A minibinder for an acyltransferase from Flavobacteriales

Our starting design is an 85-residue helical minibinder that rests mainly on its second and fifth helices. Its target is an acyltransferase from Flavobacteriales, possibly just one domain of that enzyme. Every structure and binding effect we discuss is computed, and none has been measured.

The target sequence: MKTVLKALLGDLLYFLTKLVGYLYWNYKGVRITFSCQVAMKAKIAKGCVFTGNSIITEYAEIGAYTYGHNVNINNATLGSYCSLGPDVKIGLDEHPLDKESTHPHFYQKITQNRSIIQDHVWIGTNSVILCGVKIFEHSVIAAGAVVKHDVETRTIVGGVPAQFLKRI

The starting design: SERERRRYERAIRVLREMAEEAKDPKMRRMLEERAEILEILGPDSDAAKEMMSHVDSMDVEEVKRHLREDKKQVVLMYLEFGGAQ

The binder's helix 2 lies along the target's Tyr81, Trp122, His138 and Val140, all in loops. Helix 5 covers strand residues Val49, Thr51, Tyr67 and His69, along with the loop residue Tyr65. In each round we make one substitution in the binder and compare the result with the template, meaning the best design so far.

1. We begin with Gln73Thr, in helix 5. The glutamine hydrogen-bonds to the backbone of the target's Gly29 and Cys48 and packs against Gly47 and Val49. The calculation disfavors the substitution. Threonine only grazes the target's Arg31, Gly47, Val49 and Tyr65. Elsewhere, binder Leu76 loses contact with Val49, and binder Phe81 with His69. The shorter side chain probably cannot reach the backbone groups that hold this helix in place.

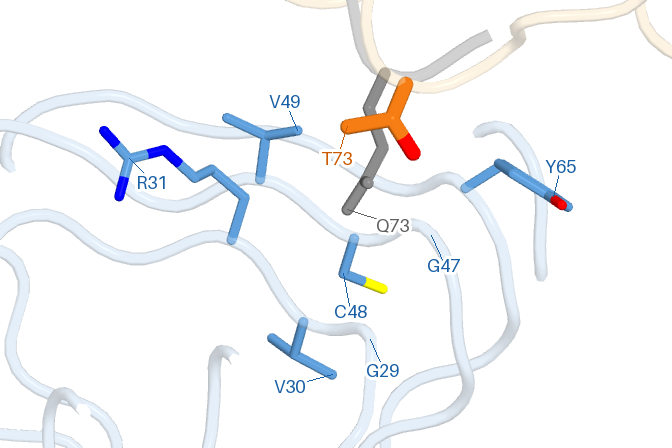
Gln73Thr near the target's Gly29, Cys48 and Val49, with the old side chain gray, the new one orange and target residues blue. Here and below, any dashes link polar atoms that lie close in one sampled model; some don't hold up in repeat predictions, and the text doesn't count them.

2. Next is Met77Ser, one turn along the same helix, where methionine lies against the target's Val49 and Thr51. By the model, this variant is far less likely to bind. It has no reliable pose, so we cannot read new contacts. A small polar serine presumably leaves bare the strand surface that methionine covers.

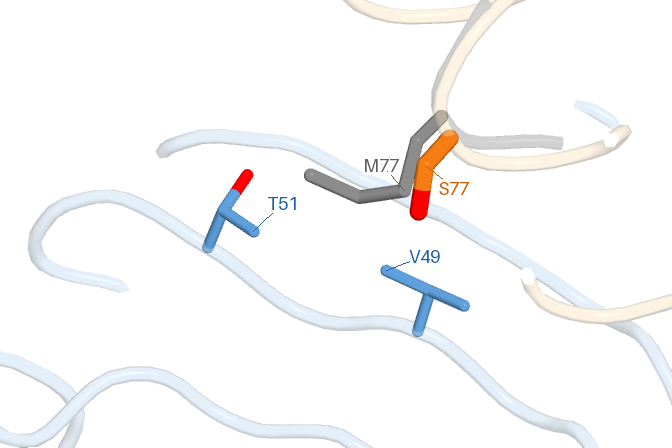
Met77Ser beside the target's Val49 and Thr51.

3. Over in helix 2, we try Arg34Phe. The arginine hydrogen-bonds to the target's Tyr67 and Ser83 while resting on Trp122. The calculation strongly disfavors this change and cannot place the binder with confidence. Phenylalanine could in principle pack against tryptophan, but it has no hydrogen-bond donors, which may be the decisive loss.

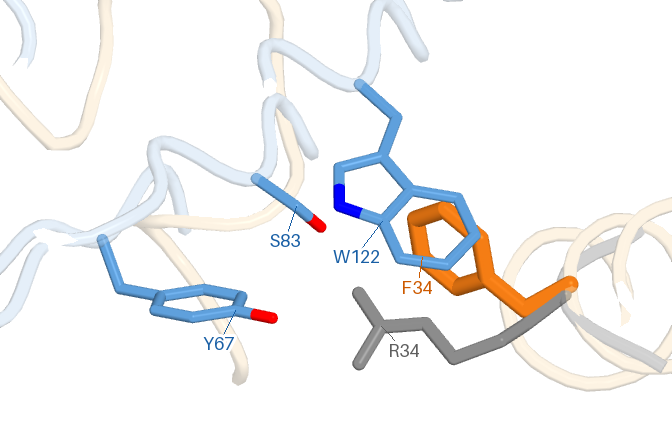
Arg34Phe, laid onto the earlier design's pose, with the target's Tyr67, Ser83 and Trp122.

4. Lys72Arg alters a helix 5 residue that packs against the target's Tyr65 and Tyr81. Binding becomes much less likely, by the model, and no dependable pose emerges. The positive charge is retained, so perhaps arginine's broad, flat tip fits poorly beside the tyrosines. The contacts do not settle that.

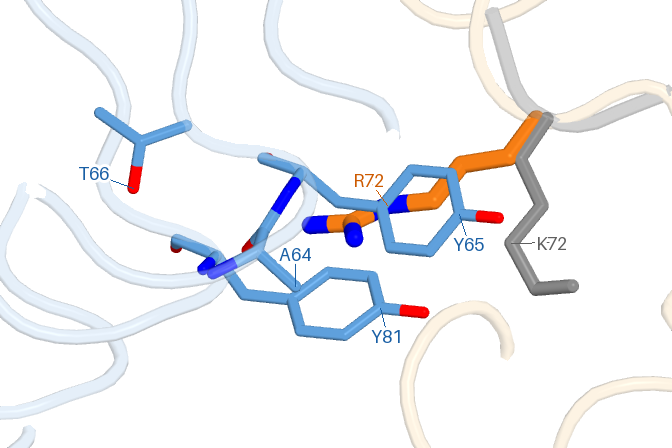
Lys72Arg, laid onto the earlier design's pose, with the target's Tyr65 and Tyr81.

5. With Ile37Phe we return to helix 2, where isoleucine sits against the target's Trp122 and Val140. This substitution is heavily disfavored by the calculation, which leaves the binder's placement uncertain. Both side chains are hydrophobic, so shape is the likely issue: a rigid ring may be too large for this space.

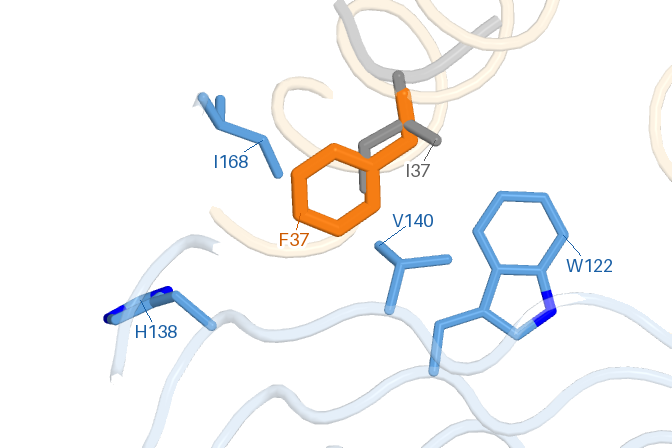
Ile37Phe among the target's Trp122, His138, Val140 and Ile168.

6. Now comes Met51His, in the binder's helix 3, where methionine has no persistent contact with the target. The model makes this variant far more likely to bind, and it becomes the template. Histidine has no persistent contact either, so the interface does not explain the gain. An effect on the binder's own helix packing is possible, but that is conjecture.

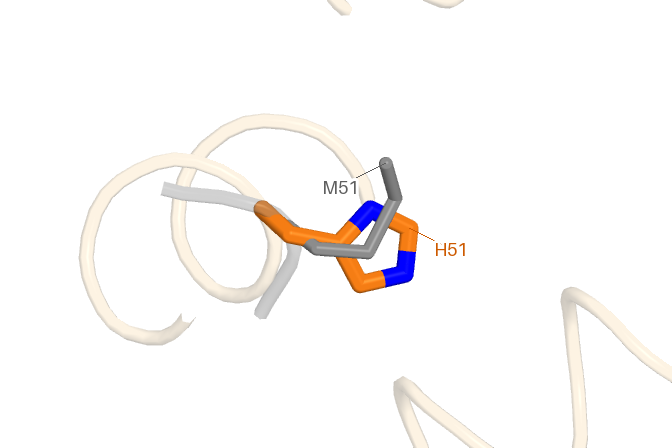
Met51His in the binder, with no target residue close enough to draw.

7. On this template we try Gln73Asn, replacing the glutamine that hydrogen-bonds to the target's Gly29 and Cys48 backbone and touches Gly47 and Val49. The calculation comes out strongly against it, with no trustworthy pose. Asparagine keeps the amide but is one carbon shorter. Together with threonine, it suggests that reach matters here and that polarity alone is insufficient.

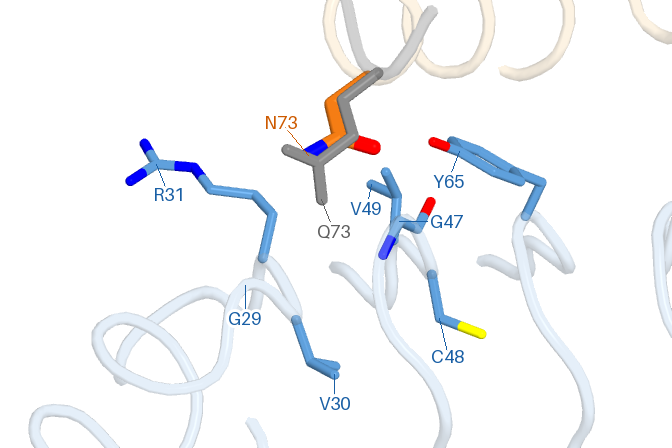
Gln73Asn near the target's Gly29, Gly47, Cys48 and Val49.

8. Lys26Glu reverses a charge near the beginning of helix 2, where lysine packs on the target's Tyr81. The calculation favors it, so glutamate joins His51 in the template. The new side chain keeps the Tyr81 contact and adds a hydrogen bond to the target's His120. A carboxylate is a good acceptor for a histidine NH, which plausibly accounts for the gain.

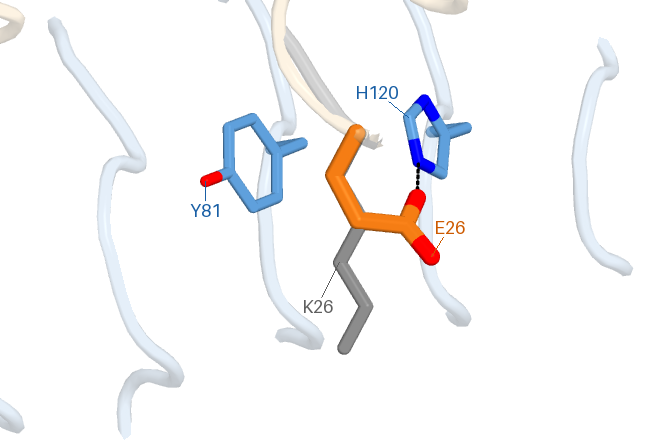
Lys26Glu with the target's Tyr81 and His120.

9. Ala84Pro lies in the binder's C-terminal loop, where alanine makes no lasting target contact. By the model, the variant is less likely to bind. Proline makes no lasting contact either, so the contacts offer no explanation. It may restrict the backbone awkwardly just beyond helix 5.

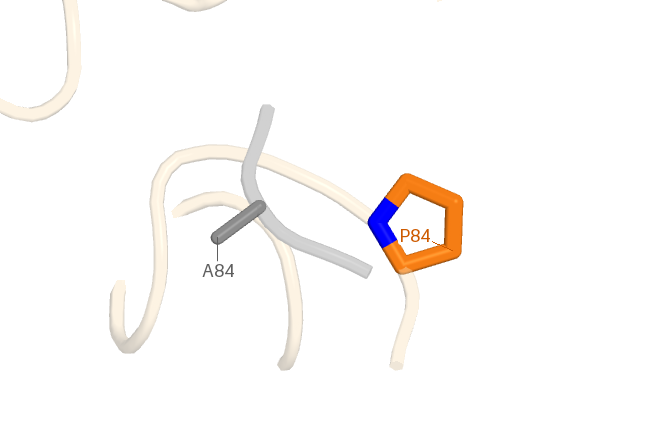
Ala84Pro, with the old binder laid onto the new pose and no target residue near enough to show.

10. We turn to Arg29Tyr in helix 2. In the current template, this arginine packs against the target's His120. The substitution is strongly disfavored by the calculation. Yet tyrosine packs on the target's His120 and His138 and hydrogen-bonds to His138 and Arg154. Those contacts do not explain the result, and they remind us that a busier interface need not mean better predicted binding.

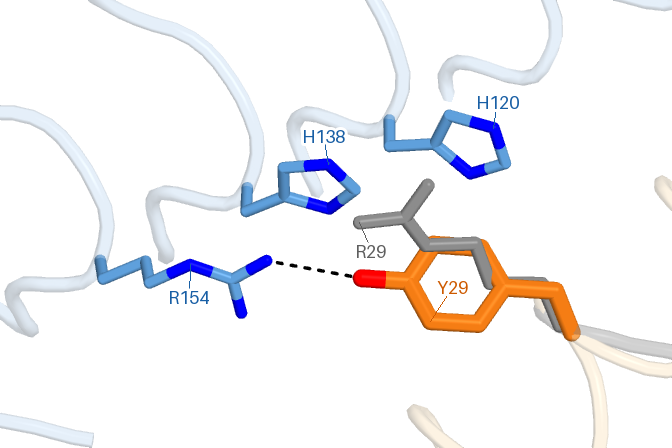
Arg29Tyr with the target's His120, His138 and Arg154.

11. In helix 3, Ala47Thr enlarges a residue that touches the target's Trp122. The model finds binding less likely. Threonine keeps that contact and hydrogen-bonds to the backbone of the target's Ala143. Other contacts appear too: binder Glu50 with target Thr125, binder His51 with target Trp122, and binder Glu80 with target Thr51. None explains the decline, although a side chain branched at the beta carbon generally suits a helix less well than alanine.

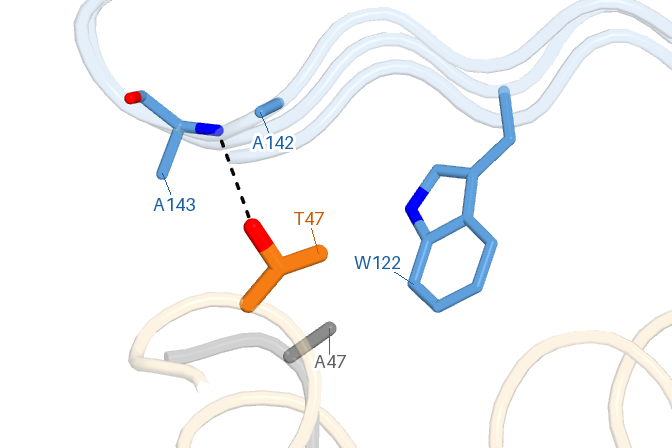
Ala47Thr beside the target's Trp122, Ala142 and Ala143.

12. Leu41Gln is at the far end of helix 2, where the template's leucine packs on the target's Ile156. The variant is much less likely to bind, by the model. Glutamine merely brushes the target's Trp122, Ile156 and Lys166. We can infer that this largely nonpolar patch suits a hydrocarbon side chain better than an amide without a hydrogen-bond partner.

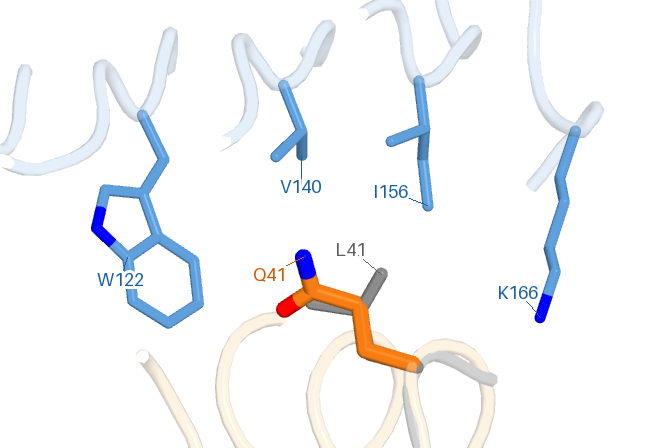
Leu41Gln near the target's Trp122, Val140, Ile156 and Lys166.

13. Back in helix 5, Glu80Met replaces a glutamate that lies against the target's Tyr67 and His69. This change is favored by the calculation and enters the template alongside Glu26 and His51. Methionine packs on the target's Val49, Tyr67 and Gly68. Its flexible, nonpolar chain probably covers the strands without the cost of partly burying a charge.

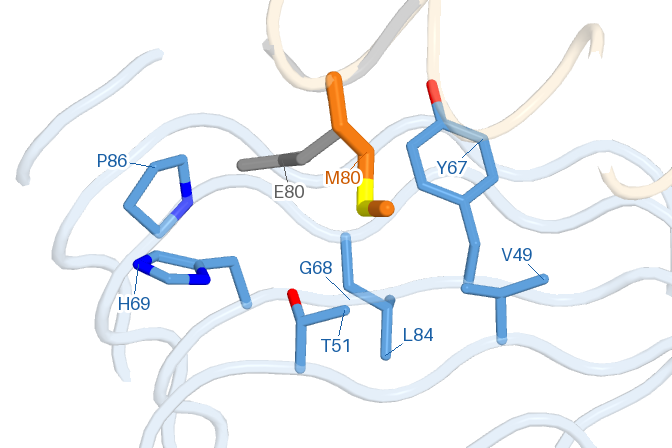
Glu80Met with the target's Val49, Tyr67, Gly68 and His69.

14. Leu76Met sits one turn earlier, where leucine contacts the target's Val49, Tyr65 and Tyr67. Here the model makes binding far less likely. Methionine keeps only Tyr67. The binder's Met27, Arg29 and Met77 also lose their contacts with the target's Tyr81, His120 and Thr51, respectively. Leucine's branched shape may brace the pose in a way that a linear chain cannot.

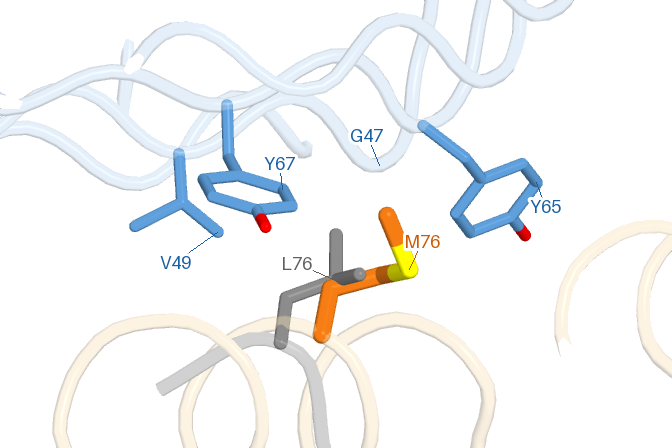
Leu76Met with the target's Gly47, Val49, Tyr65 and Tyr67.

15. Leu76Phe replaces that same leucine on the target's Val49, Tyr65 and Tyr67. The calculation disfavors it, though less severely than methionine. Phenylalanine keeps the local contacts, but others shift. The binder's Glu50, His51 and Met77 gain the target's Ala143, Trp122 and Arg31, while its Met27, Arg29 and Leu38 lose Tyr81, His120 and Trp122, respectively. Both replacements thus disturb helix 2, suggesting that leucine's particular shape helps seat the whole binder.

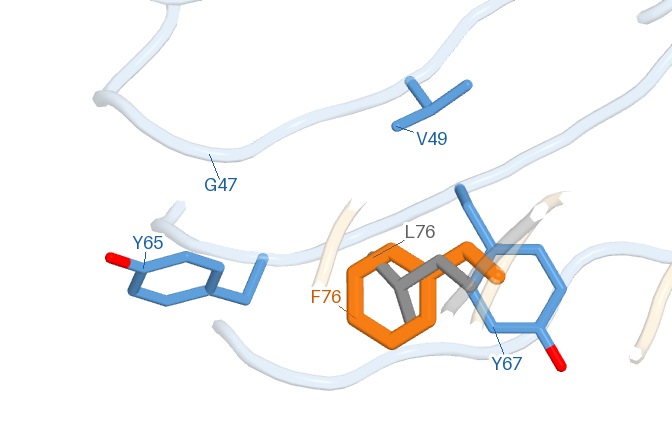
Leu76Phe with the target's Gly47, Val49, Tyr65 and Tyr67.

The best design is therefore the template from round 13, carrying Lys26Glu+Met51His+Glu80Met. By the model, it is far more likely to bind than the starting design, and its interface is confidently predicted.

The final sequence: SERERRRYERAIRVLREMAEEAKDPEMRRMLEERAEILEILGPDSDAAKEHMSHVDSMDVEEVKRHLREDKKQVVLMYLMFGGAQ

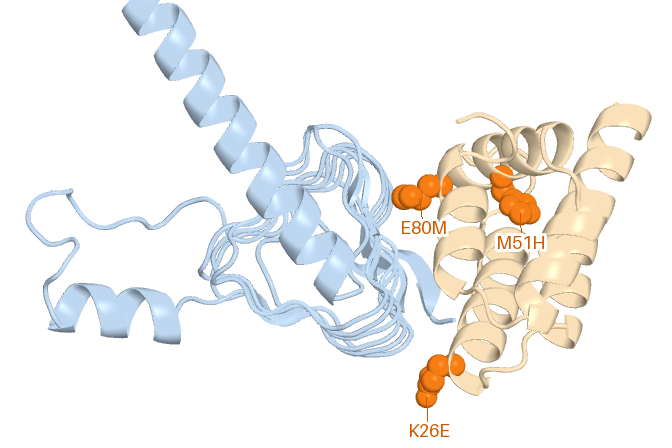
The whole final complex, with the target pale blue, the binder pale orange and side chains that differ from the start as orange spheres.

So what does this target want? On helix 5, the predictions favor hydrophobic cover for the target's Val49, Thr51, Tyr65 and Tyr67, supplied by binder Leu76, Met77 and Met80. They also favor the long amide of Gln73 for reaching the target's backbone, and lysine over arginine at binder position 72.

On helix 2, they favor Glu26 as an acceptor for the target's His120, Arg34 as a donor to its Tyr67 and Ser83, and aliphatic Ile37 and Leu41 against its Trp122, Val140 and Ile156. Binder Glu33 and Glu36 also form modelled salt bridges with the target's Arg154, although neither position is varied here. In helix 3, the predictions prefer alanine at binder position 47 and, for unclear reasons, histidine at 51.

The changes they argue against in the binder are shortening the side chain at 73, putting small or polar residues on the hydrophobic contacts at 77 and 41, introducing aromatic rings at 29, 34, 37 or 76, and placing proline at 84. Even similar residues, such as methionine for Leu76, can carry a large predicted cost.